Side-chain substitutions in a minibinder against a DUF4237 domain-containing protein

The target was a DUF4237 domain-containing protein from Streptosporangiales, possibly a single domain of it, with the sequence: MDELSARLEYLMSGLNFVTTFGLLPLPAGTSLEGAEAAIVQVYPEAELTGPRRTDATEVWEEIDHAFAYRGDPSGGSGMELTDAQEAELRELQDRYRVYVREFMEPVSVIYAGGCRGLPGYPVFWGYRLLILNPTREGLLLFGDASD

The starting design was a helical minibinder of 73 residues: NFFFSSGKNLEQFMKDLEQFKKLLFQLRQIRRGPTPELKKEFLKDYEQFMKDSKEDEEFQEFGKKLLKEFRKI

The predicted pose of the binder on its target:
Amino acid sequence: MDELSARLEYLMSGLNFVTTFGLLPLPAGTSLEGAEAAIVQVYPEAELTGPRRTDATEVWEEIDHAFAYRGDPSGGSGMELTDAQEAELRELQDRYRVYVREFMEPVSVIYAGGCRGLPGYPVFWGYRLLILNPTREGLLLFGDASD
Amino acid sequence: NFFFSSGKNLEQFMKDLEQFKKLLFQLRQIRRGPTPELKKEFLKDYEQFMKDSKEDEEFQEFGKKLLKEFRKI
């Protein structure tokens, strides 16, 4: 998933803003109490701040908002992409959604909140979401756009 | 998974992407307050980026646009 996130970062950045995306699977059965320790194995400076329970609706709303962002008055316009790059972007965004959906089972518990120490810096928008499962892999997903 | 169209490995792409993102942040700072020191640092890093990403058409094209924006300041 590093490949997917890095390519999204390139295609979705603009001349006046930078995007960051990340997808980190967590060990099977990772609890909320253990999530920070699991994240620290990849991002040593990570610190969860104020996790709150939420649901799949917020996850899809954050992803949809992020994927529709092509700049705003304060951030400038996004890159002009070729037709081939636009097609690639849509394919990558579809793969991102498919991957995230695989972590959403009825038993999954979803948290939103802050997480310091990750790549990126939310200025225009950002999300930090945890999808945890008592018996299967969890997922940390994050994204942001910064000036 | 690897990038299928270029043959470029992931590690090299992520290295080039990091340099590219640094240039974007530098350009933003220059727009907020241009100084000779900031402009000189940008051009030094720009030259290194274009050299390191010489074989990547996408980064080369983006780099040309980035220099054009710099010159408007």

All structures and binding effects described here were computed, and none has been tested experimentally.

The site ran from the target's N-terminal helix (E3, A6, R7, E9, Y10) through a loop (L15, N16, F17) into a strand (V18 to T20), with Q85 and D147 at its margins. Binder helix 2 lay along this surface, presenting hydrophobic side chains and pairing its K21, R28 and R32 with the target's acidic groups. Binder helix 4 met target R7, Y10 and L15. Each mutant was built on and compared with the baseline, meaning the best design up to that point, and all substitutions were in the binder.

For this binder, M14I/E58Q was predicted to hinder binding. Binder M14 had only grazed target A6, whereas E58, on helix 4, formed a salt bridge with target R7 and hydrogen bonds with target Y10 and Q85. The mutant could not be placed reliably on the target. Glutamine has glutamate's shape without its charge, so loss of the salt bridge was a plausible cause, although the two substitutions were not separated.

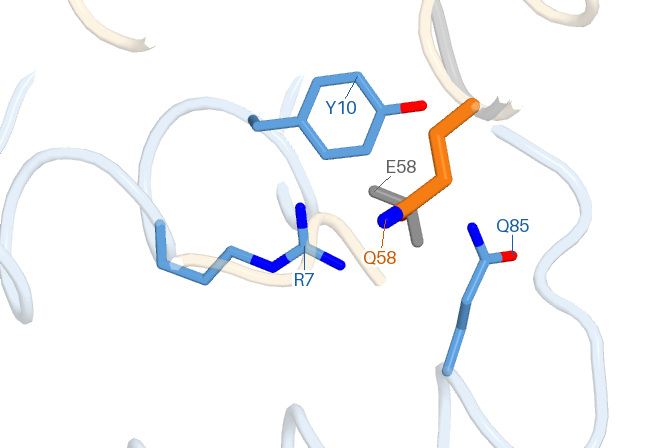
E58Q is overlaid on the baseline pose near target R7, Y10 and Q85, with the old side chain gray, the new one orange and target residues blue. Only one of the repeated predictions is pictured each time, with dashes for its possible hydrogen bonds; the text counts only contacts that most of the models share.

With F25Y/E58N on the binder, computed affinity decreased relative to the baseline. Binder F25, on helix 2, had no persistent contact to lose, and the mutant's binding mode was uncertain. Asparagine is neutral and shorter than glutamate, so it was probably ill suited to linking target R7 and Q85.

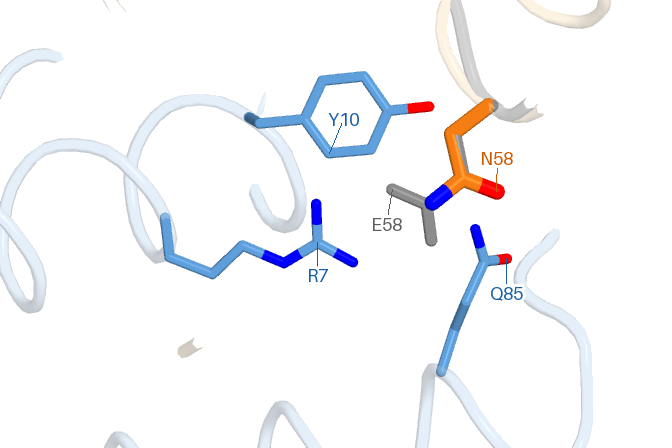
E58N is superimposed on the baseline pose beside target R7, Y10 and Q85.

In models of the complex, the L17F/E58H mutant bound less favorably than the baseline. Binder L17 had rested against target A6 and Y10, where a phenyl ring may have been too bulky, and a mostly neutral histidine would not replace the charge of binder E58. No dependable structure emerged to distinguish these explanations, and the starting design was retained.

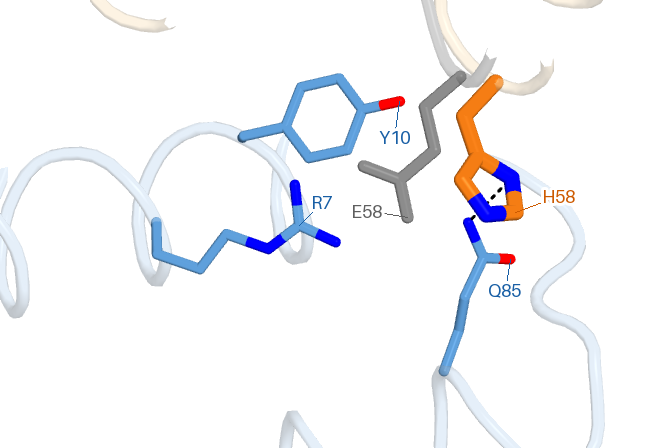
E58H is shown with target R7, Y10 and Q85.

Predicted affinity for the F25N mutant stayed about the same. Neither phenylalanine nor asparagine engaged the target consistently, which probably explained why so different a side chain was tolerated. Binder R28 gained a hydrogen bond to the backbone of target D147 without evident benefit, and the substitution was not kept.

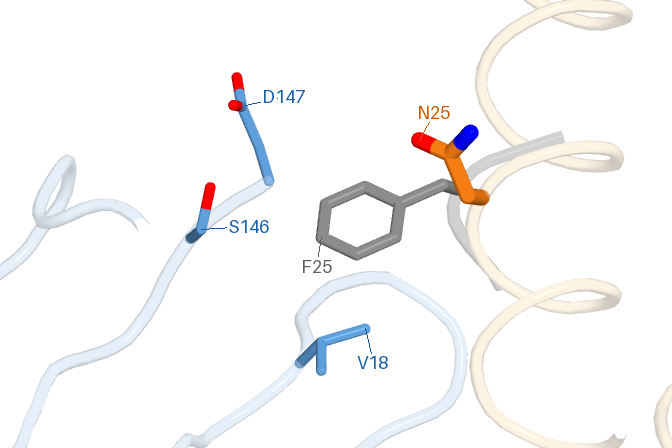
F25N is shown near target V18, S146 and D147.

The L24I mutant was expected to bind the target far more avidly than the baseline. Leucine at this helix 2 position had touched target L15 and V18. Isoleucine kept V18 and exchanged L15 for target N16 and F17. The two side chains are equal in size, but isoleucine branches closer to the backbone, so the gain probably reflected a better fit where the target loop enters the strand. This mutant became the baseline.

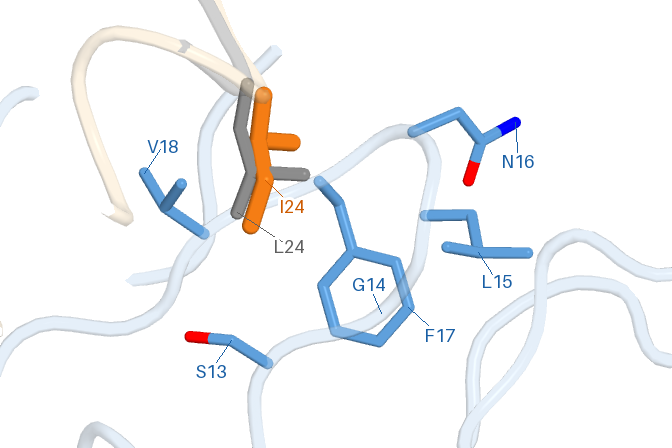
L24I is shown against the target segment from S13 to V18.

Modeled binding with F59Y worsened. Both rings lay against target Y10 from helix 4. Elsewhere, binder M14 gained contact with target A6 and binder F20 with target M79, while binder F13 lost target Y10. The added hydroxyl may have disturbed the aromatic packing around that tyrosine, and F59 was retained.

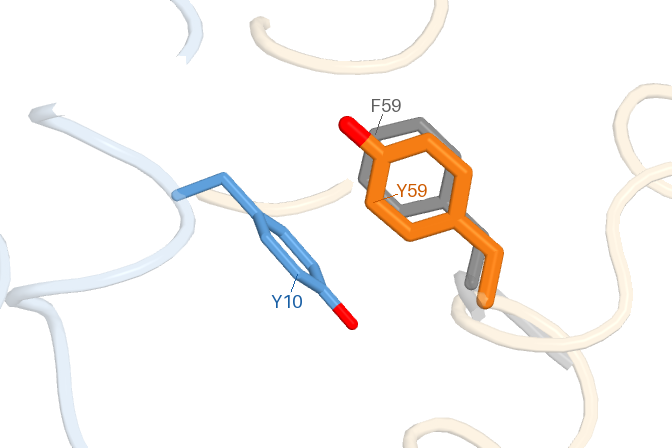
F59Y is shown beside target Y10.

On its own, E58N was predicted to hinder binding severely. The salt bridge to target R7 and hydrogen bonds to target Y10 and Q85 gave way to a complex with no well-defined arrangement. This single substitution isolated the importance of binder E58, suggesting that its charge, its reach or both were needed, even with the like-charged target E88 nearby.

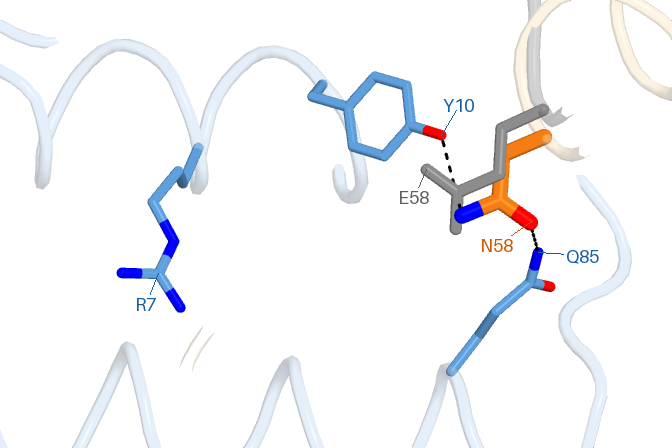
E58N is shown with target R7, Y10 and Q85.

With F4Y/F59R on the binder, estimated affinity fell below the baseline. Binder F4, on helix 1, had contacted target E3, but tyrosine did not hold that contact. Binder R59 still lay against target Y10, yet binder F13 lost its packing there and binder E58 its backbone hydrogen bond. New contacts, including a shift of binder F62 from target L15 to Y10, apparently did not compensate. A charge among these aromatic rings may have been disruptive, though F4Y could also have contributed.

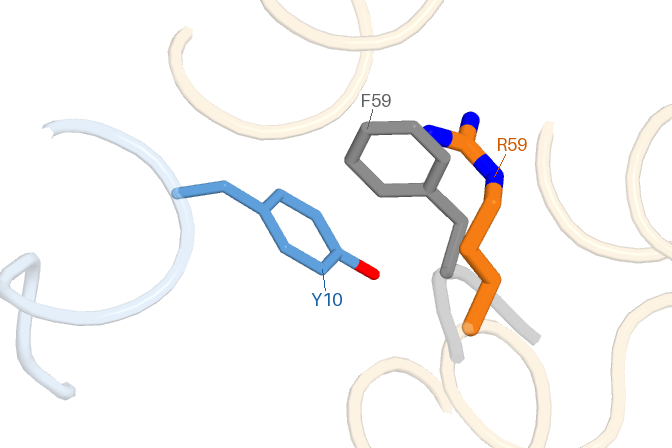
F59R is shown next to target Y10.

In the modeled complex, the F25H/F62M mutant bound more favorably than the baseline. Binder F25 by now touched target D147, and histidine added a hydrogen bond to that residue's backbone and packing against target V18. On helix 4, F62 had contacted only target L15, whereas methionine also reached target Y10 and M79. Binder K65 gained contact with target L15 as well. A polar ring at the edge and a flexible hydrophobic chain could each have helped, and both substitutions were carried forward.

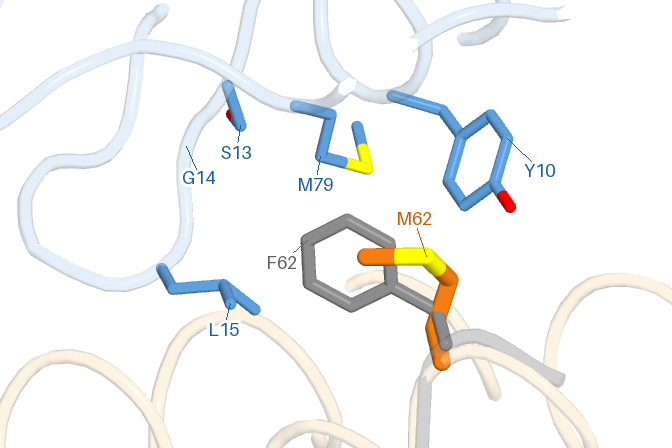
F62M is shown among target Y10, S13, G14, L15 and M79.

Predicted affinity for the L66R/E69V mutant went down sharply. Both original helix 4 residues had leaned on target L15, and the mutant had no trustworthy placement. Arginine may have brought a poorly solvated charge against that leucine, while valine is shorter than glutamate and less favorable in a helix. The pair was discarded.

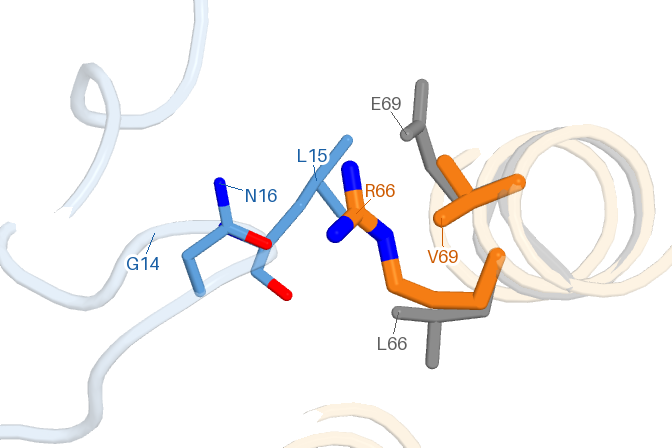
L66R/E69V is overlaid on the baseline pose near target G14, L15 and N16.

The F2N/F3S mutant was expected to bind less avidly than the baseline. On helix 1, binder F2 had covered target R7 and binder F3 had covered target E3, and neither small polar replacement maintained a contact. The rings had probably been burying the aliphatic portions of these charged side chains.

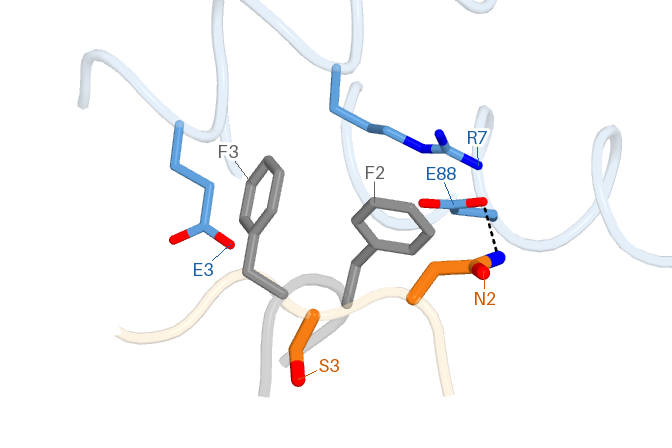
F2N/F3S is shown with target E3, R7 and E88.

Computed binding with I24Y/R28Y worsened greatly. Binder I24 had fitted against target N16, F17 and V18, and binder R28 had formed a salt bridge with target D147. The new contacts could not be established. Tyrosine was plausibly too large at position 24 and could not supply the positive charge at position 28, so either change might have been responsible.

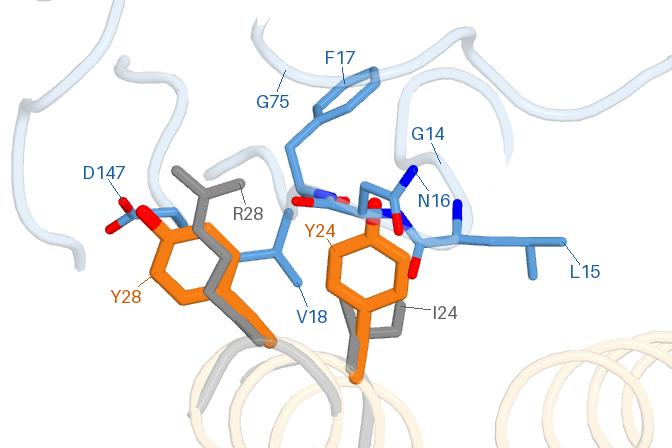
I24Y/R28Y is superimposed on the baseline pose beside target G14 to V18, G75 and D147.

For this binder, F13Y/F20M was predicted to help binding. On helix 2, Y13 kept the packing against target A6 and R7, gave up target Y10 and added a hydrogen bond to R7. Binder M20 retained target Y10 but not M79. Binder R31, M62 and K65 also lost contacts with target N16, Y10 and L15, respectively. The new hydrogen bond may have outweighed these losses, but the contacts did not fully explain the gain. Both substitutions entered the baseline.

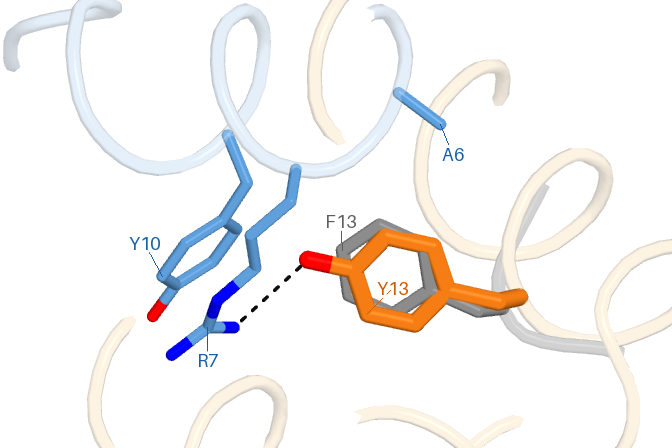
F13Y is shown with target A6, R7 and Y10.

With I24F/E58W on the binder, modeled affinity dropped far below the baseline. The substitutions put large rings in place of both the compact side chain against target N16 to V18 and the carboxylate paired with target R7. No reliable binding mode was found. Crowding and loss of charge were both likely, consistent with earlier mutants at these positions.

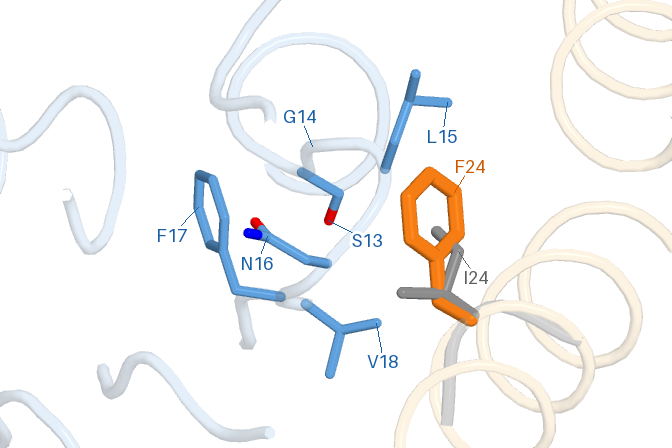
I24F is overlaid on the baseline pose against target S13 to V18.

In models of the complex, the F2V/K21S mutant bound much less favorably than the baseline. Binder F2 had contacted target R7 and L92. Binder K21 had crossed target V18, forming a salt bridge with target E9 and hydrogen bonds with target T20 and the T19 backbone. Serine lacks the length and charge for that network, but the mutant's position was unresolved, and the smaller valine may have shared in the loss.

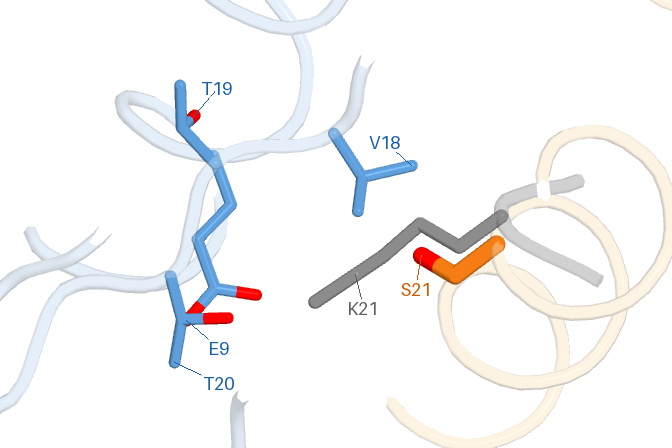
K21S is shown with target E9, V18, T19 and T20.

Predicted affinity for the N1Y/L10K mutant went down. Binder N1 had scarcely reached target E3, and tyrosine made a contact with target E88. Binder L10 had packed against target D2 and E3, whereas lysine kept only E3 and formed no salt bridge despite these acidic neighbors. Leucine's packing may have been worth more than a complementary charge, although the effect of N1Y was not separable.

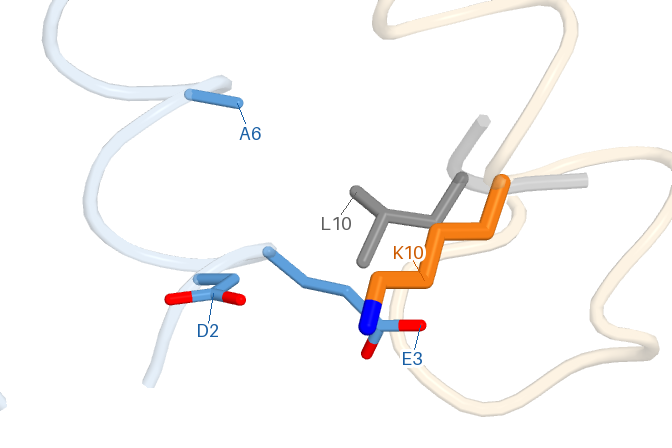
L10K is shown near target D2, E3 and A6.

The F3L mutant was expected to bind the target about as well as the baseline. Leucine preserved the contacts with target E3 and R7, suggesting that a hydrophobic side chain sufficed here without being aromatic. The substitution was not adopted.

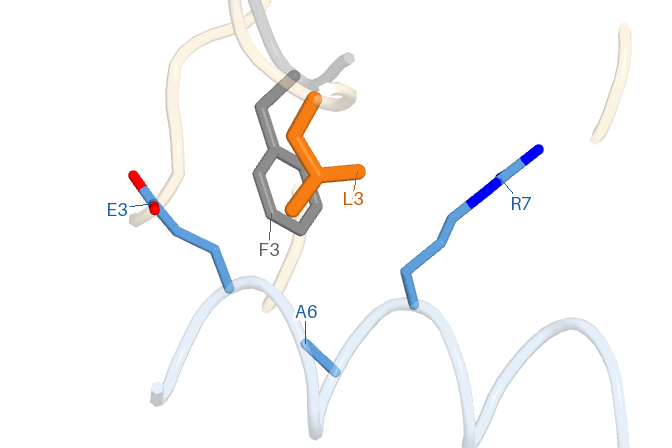
F3L is shown beside target E3, A6 and R7.

The best design overall carried F13Y/F20M/L24I/F25H/F62M. It had a confidently modeled interface and was predicted to bind far better than the starting design.

Its sequence was: NFFFSSGKNLEQYMKDLEQMKKLIHQLRQIRRGPTPELKKEFLKDYEQFMKDSKEDEEFQEMGKKLLKEFRKI

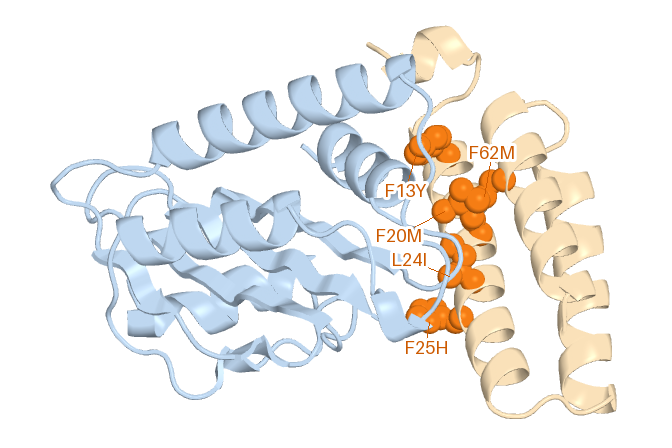
The final complex is shown with the target pale blue, the binder pale orange and the side chains that differ from the start as orange spheres.

Taken together, the predictions favored a binder with closely fitted hydrophobic packing flanked by long charged side chains. The clearest preferences were for isoleucine at binder position 24, against target N16 to V18, and glutamate at position 58, engaging target R7, Y10 and Q85. Phenylalanine was preferred to tyrosine at position 59, against target Y10. Evidence from paired substitutions supported binder K21 opposite target E9, binder R28 near target D147, binder L66 on target L15, and hydrophobic residues at binder positions 2, 3 and 10 along the target's first helix. Binder Y13 with M20, and H25 with M62, were favored as pairs, each combining a hydrogen-bonding ring with a flexible methionine. The predictions disfavored designs that removed the charge at binder position 21 or 58, placed an aromatic ring at 24, put small polar residues at both 2 and 3, or introduced positive charge at the packing positions 10, 59 and 66.